Changing a minibinder against a Halobacteriales transcriptional regulator

The target is a transcriptional regulator from Halobacteriales: MTDTDHTTEPTPEEAEYPELLLITADSQEKATEREIELAERFERGEQVPHLLNFDNPEDLRKLLTQRRLQVLRSIKNDPPMSLRRLAERLDRNPSEVVADVNLLAEYGIVYFREEGRAKAPFVPYEKITIEVDMLSAGSGRRSSASA

The binder starts as this sequence: MKSKAEILKEAILLGYELADKGFSLEEILIRAVQLIREDLGLKPPETPEEIVERFIEAFPAEVRAFEKLAEKGKKFFFNFFSRIFQFWPVFERN

This is the structural model for those sequences.
Amino acid sequence: MTDTDHTTEPTPEEAEYPELLLITADSQEKATEREIELAERFERGEQVPHLLNFDNPEDLRKLLTQRRLQVLRSIKNDPPMSLRRLAERLDRNPSEVVADVNLLAEYGIVYFREEGRAKAPFVPYEKITIEVDMLSAGSGRRSSASA
Amino acid sequence: MKSKAEILKEAILLGYELADKGFSLEEILIRAVQLIREDLGLKPPETPEEIVERFIEAFPAEVRAFEKLAEKGKKFFFNFFSRIFQFWPVFERN
Repeated sequence: MTDTDHTTEPTPEEAEYPELLLITADSQEKATEREIELAERFERGEQVPHLLNFDNPEDLRKLLTQRRLQVLRSIKNDPPMSLRRLAERLDRNPSEVVADVNLLAEYGIVYFREEGRAKAPFVPYEKITIEVDMLSAGSGRRSSASA
Repeated sequence: MKSKAEILKEAILLGYELADKGFSLEEILIRAVQLIREDLGLKPPETPEEIVERFIEAFPAEVRAFEKLAEKGKKFFFNFFSRIFQFWPVFERN
């Protein structure tokens, strides 16, 4: 057995995804600072998450609806051979499921691999963590709650 | 001598700088490959475009996600770079 394929060509099937996707709601500047910290940990051999940042928390809520979370869990628990099969499993309109999966793929949450002539969706992450730092989330509007 | 962590960090920062100037992911990766080899003390690659094209073709979903996120003003170089940096020897060749 030779490792020439591993040393001379990218083989995405052999590249590992981290177990965790970290979703944050920070400014882009803070997200960049976090990416640098993740890079340092990654090169030390630590397990680090992938990062997806929303500088507007409303966009996060709009993306991760109850129905799209159900899609994610269904794909993760039993990866379907096709989006049509996924829609049948969920008893949903196929065009709506396709739109859900494609949007999740545009955000780098769902990925595709080839299964015959179809592209099968998969979710590489074992866990998605959503972290909102309340101290940095302010837009100048104070919390109205007094102590 | 720079560590892999320092090189990855520099590549991420280069990515942000070039993306702000309107460079495509392919153009950014070409510059990153050149930076990586310089940091390793190696000669510039003769065909950095071919190296980059192989990564882009190997990771079409990640490239598409990056480009769609960039259209939304969201740039996440670590996710993509951490995937391609797993093929470190490709950067050391040529």

Every structure and effect described here is a computational prediction, judged at the interface rather than measured.

1. We begin with A65R+L69V+Q86H in the binder, which comes out far behind in the prediction. In the parent sequence, A65 grazes target A105, E106 and G108, L69 rests against target L52 and Y107, and Q86 hydrogen-bonds to the target's E16 backbone. Arginine might crowd the first site and valine underfill the second, but the mutant cannot be placed reliably enough to tell.

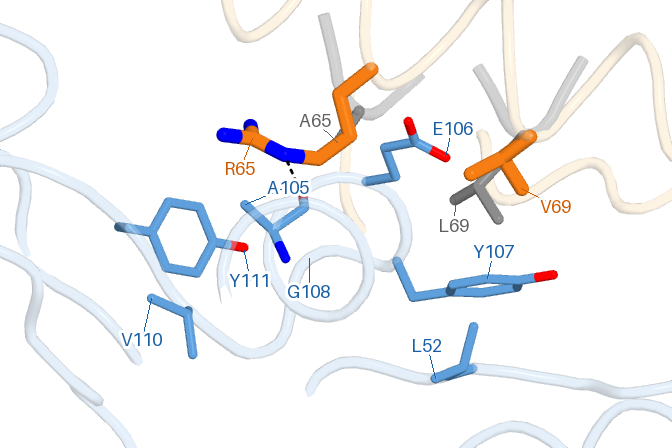
A65R and L69V near target L52, E106, Y107 and G108, with old side chains gray, new ones orange and target residues blue. Each close-up shows one of several predicted models, with close polar atoms joined by dashes; the description keeps to bonds found in a majority of the models.

2. With A5V alone, predicted affinity falls. Both residues touch target E43 from the binder's first helix, so the contacts don't explain the loss. We keep alanine.

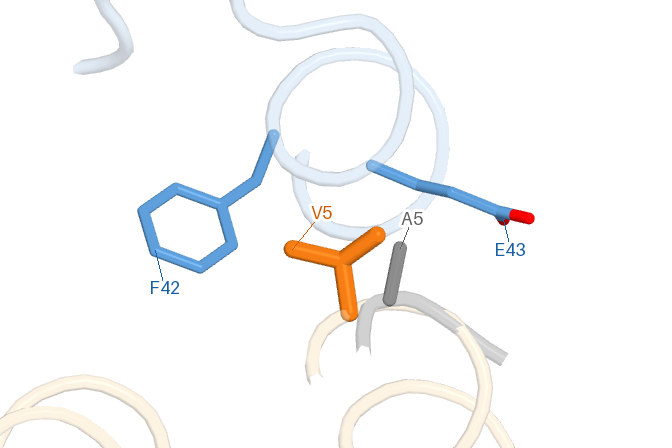
A5V beside target F42 and E43, with the old binder laid onto the new pose.

3. F76S+Q86S is superior by the score and becomes the parent sequence. Binder loop residue 76 trades its ring's contact with target L52 and N53 for a hydrogen bond to target E35, while position 86 lets go of target A15 and E16. A hydroxyl suits a carboxylate, so the new bond may help, although binder F77 loses its backbone bond to E35 and neither change is tested alone.

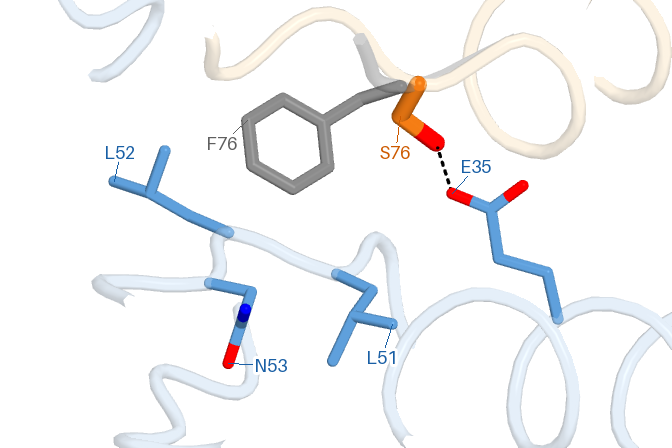
F76S among target E35, L51, L52 and N53.

4. Computed binding goes down with K9R+Y16H, both in the first helix. Arginine preserves the salt bridge to target E40 and the contact with I36, but fits less closely against E40. Histidine still hydrogen-bonds to target E35, yet no longer lies against it, perhaps because its ring is smaller.

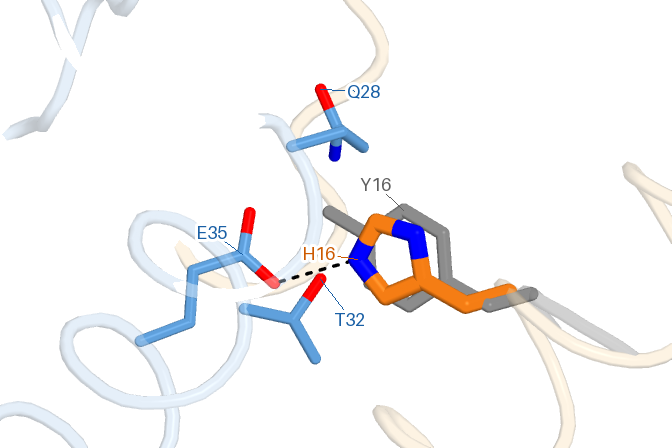
Y16H with target Q28, T32 and E35.

5. A5S+K9Q+K68R is expected to be a weaker binder. S5 still touches target E43, and R68 still touches target E106. The clearest difference is at binder position 9, where neutral glutamine cannot keep lysine's salt bridge to target E40; removing a positive charge from this acidic surface may be the cost.

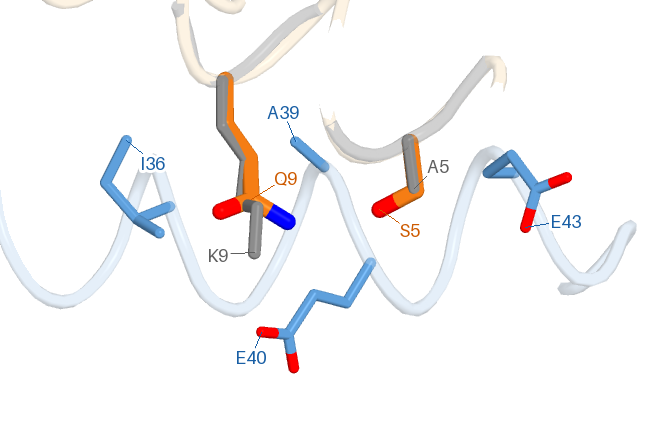
K9Q and A5S facing target I36, A39, E40 and E43.

6. Predicted affinity rises for A65V+R83H+F87A, and we carry all three forward. In the binder's fourth helix, V65 reaches target G108 as well as Y111, plausibly filling spare room. H83 stays against target A15 and Y17 but gives up arginine's hydrogen bonds, and A87 loses the ring's contacts with target P10 and A15. Contacts alone therefore explain little of this gain.

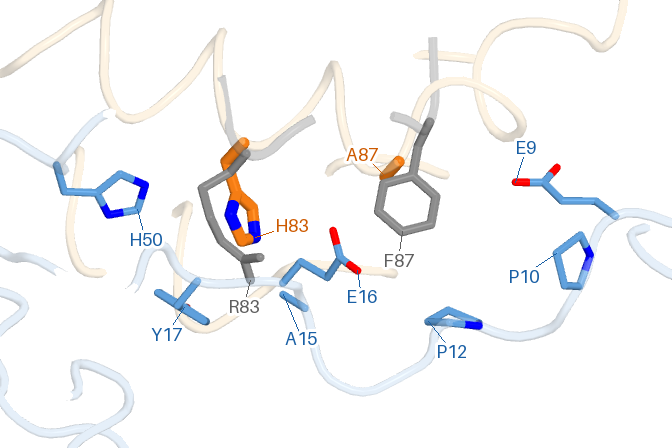
R83H and F87A near target P10, A15, E16, Y17 and H50.

7. For K4L+F78M, computed binding drops sharply, and no dependable complex emerges. In the parent sequence, K4 touches target F42, while F78, in the fifth helix, nestles among target E35, L38 and V48. Flexible methionine may be a poor substitute for a flat ring there, but K4L could also be responsible.

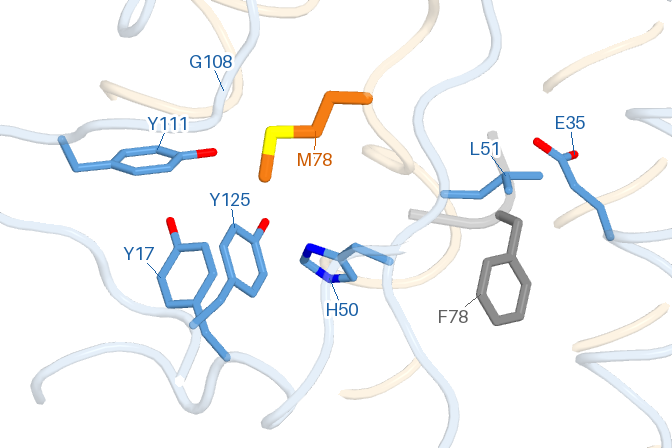
F78M with target E35, H50 and L51, the mutant laid onto the parent sequence's pose.

8. K9R+F77Y is inferior by the score. Binder residue 77 only brushes target E35, with or without the hydroxyl. R9 holds the salt bridge to target E40 but loses lysine's contacts with I36 and A39. Both mutants carrying R9 fall behind, suggesting that lysine fits better, though each has a second change.

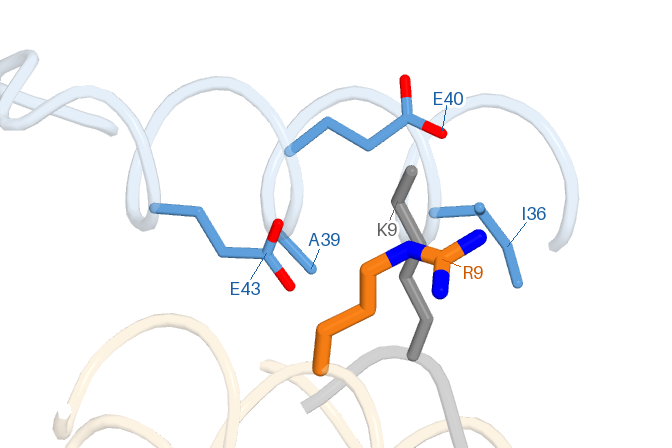
K9R alongside target I36, A39, E40 and E43.

9. With K72N+F77Y+V90L, the binder comes out behind in the prediction. Y77 remains at the margin, and loop position 90 has no lasting target contact either way. K72, in the fourth helix, pairs with target E106 and lies along Y107. Short, uncharged asparagine does neither, a plausible source of the loss.

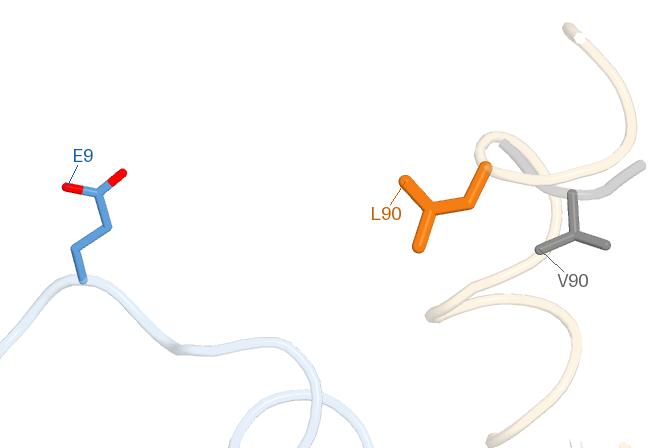
V90L and target E9.

10. E62I leaves predicted affinity about level. Isoleucine, in the fourth helix, still touches target Y17 but cannot make glutamate's hydrogen bond to it. That bond appears dispensable here, or is offset by small gains elsewhere. The parent sequence stays.

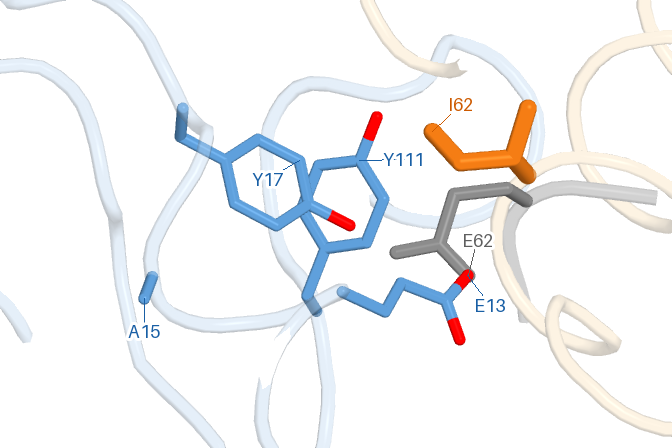
E62I near target A15, Y17 and Y111.

11. A61Q makes for a stronger expected binder, and we keep it. Alanine touches only Y111 on a target strand. Glutamine, extending from the fourth helix, also reaches F112 and hydrogen-bonds to its backbone. This change stands alone, so it earns the credit, probably because a longer side chain can bring an amide to the strand.

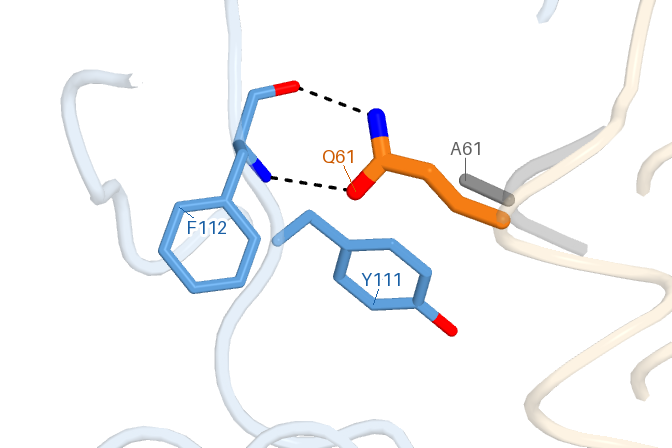
A61Q against target Y111 and F112.

12. Computed binding hardly moves with K4R+K68R+K74L, so none is kept. R4 makes fuller contact with target E43, and R68 touches target E106 as lysine does. In the binder's loop, L74 retains contact with target F54 and Y107 but forfeits the salt bridge to D55. Small gains and losses may cancel.

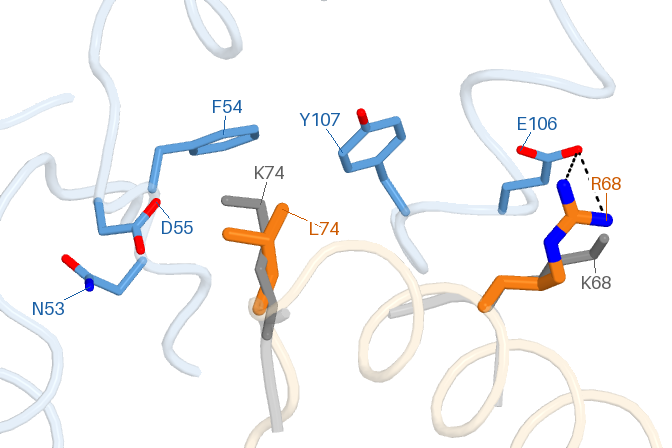
K74L and K68R with target F54, D55, E106 and Y107.

13. L8V+K68R comes out ahead in the prediction and becomes the parent sequence. The smaller V8 releases target A39 but keeps F42, which binder A5 now touches too, suggesting that the first helix resettles. R68 forms a salt bridge with target E106, although binder K9 loses its bridge to E40. Earlier R68 mutants show neither this E106 pairing nor a gain, so arginine's value may depend on context.

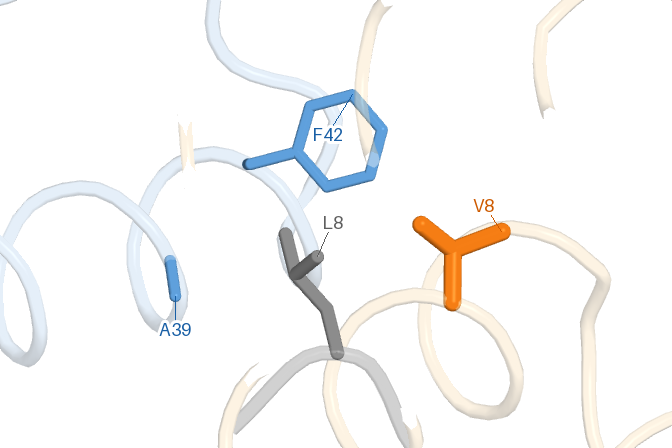
L8V beside target A39 and F42.

14. Predicted affinity falls with K72L+K74Y. Y74 leaves target F54 for a broad patch including A31, L52 and N53, hydrogen-bonding to E35 and the L51 backbone. Meanwhile binder S76 loses its bond to E35, and L72 keeps target Y107 but cannot pair with E106. The new contacts apparently fail to repay those losses.

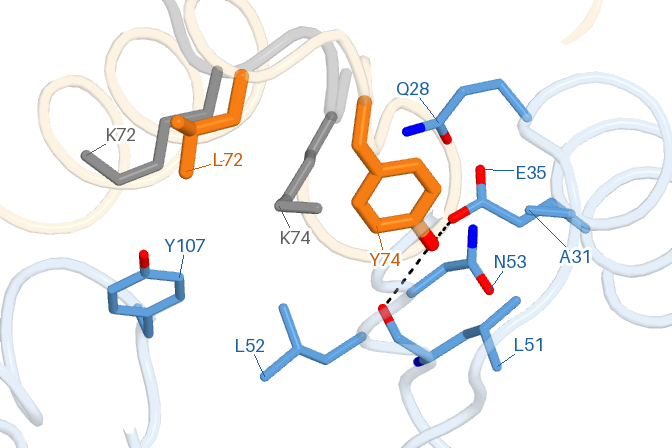
K74Y and K72L among target A31, E35, L51, L52, N53 and Y107.

15. A58K+R68K+H83K is inferior by the score. In the third helix, A58 sits against target P10 and P12, contacts that lysine abandons. K68 loses the salt bridge to target E106, and K83 keeps only A15 of histidine's target partners, shedding E16 and Y17. Any of the three could contribute.

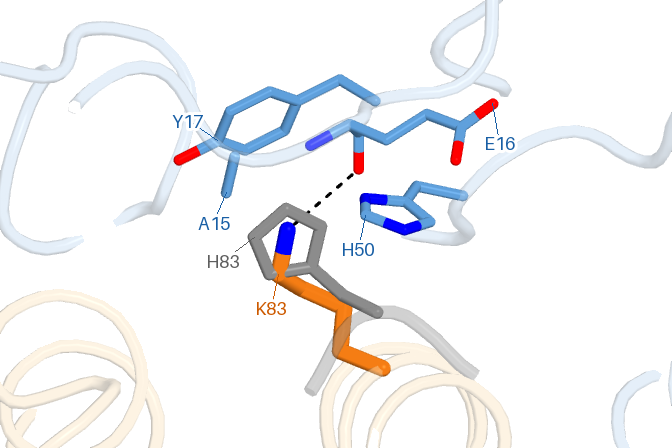
H83K near target A15, E16, Y17 and H50.

16. With V8L+Y16H+E62I, computed binding goes down, and the binder shifts on the target. L8 regains target A39, while I62 keeps target Y111 but loses the hydrogen bond to Y17. H16 again bonds to target E35 without lying against it. Since E62I was neutral earlier, the other two changes are likelier causes.

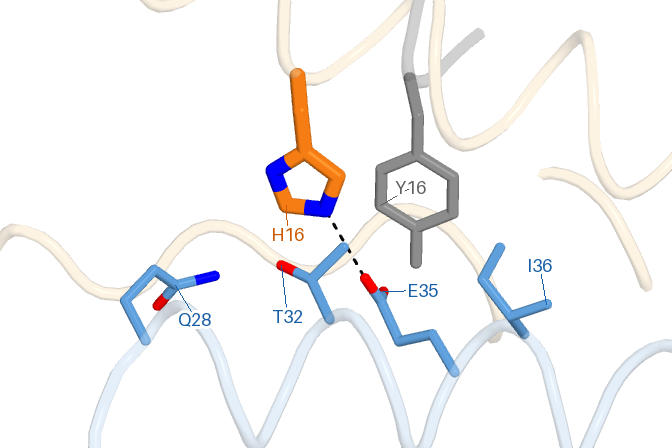
Y16H facing target Q28, T32, E35 and I36.

The best design is mutant 13, which carries L8V+A61Q+A65V+K68R+F76S+R83H+Q86S+F87A and comes out far ahead of the start in the prediction: MKSKAEIVKEAILLGYELADKGFSLEEILIRAVQLIREDLGLKPPETPEEIVERFIEAFPQEVRVFERLAEKGKKSFFNFFSHIFSAWPVFERN

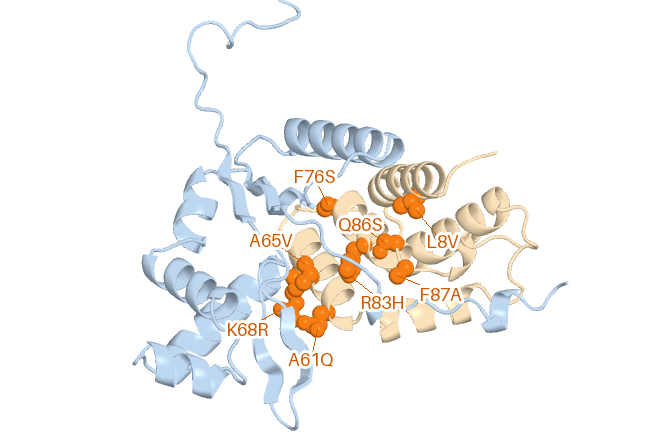
The final complex, with the target pale blue, the binder pale orange and side chains that differ from the start as orange spheres.

So what does this target want? The predictions favor nonpolar side chains of the right size: binder V8 at target F42, F78 among L38, A39, F42 and V48, V65 at G108 and Y111, L69 at L52 and Y107, and little A58 against P10 and P12. They favor positive charge opposite the target's acids, with binder K9 by E40 and E43, and R68 and K72 at E106. They also favor well-placed polar groups: binder Y16 and S76 at target E35, H83 beside A15 through Y17, and Q61 at the F112 backbone, the one gain traced to a single change.

As for what to avoid, the predictions disfavor valine at binder position 5 and, less certainly because changes came together, replacing K9, Y16, A58, L69, K72 or F78. More contacts do not by themselves mean stronger predicted binding.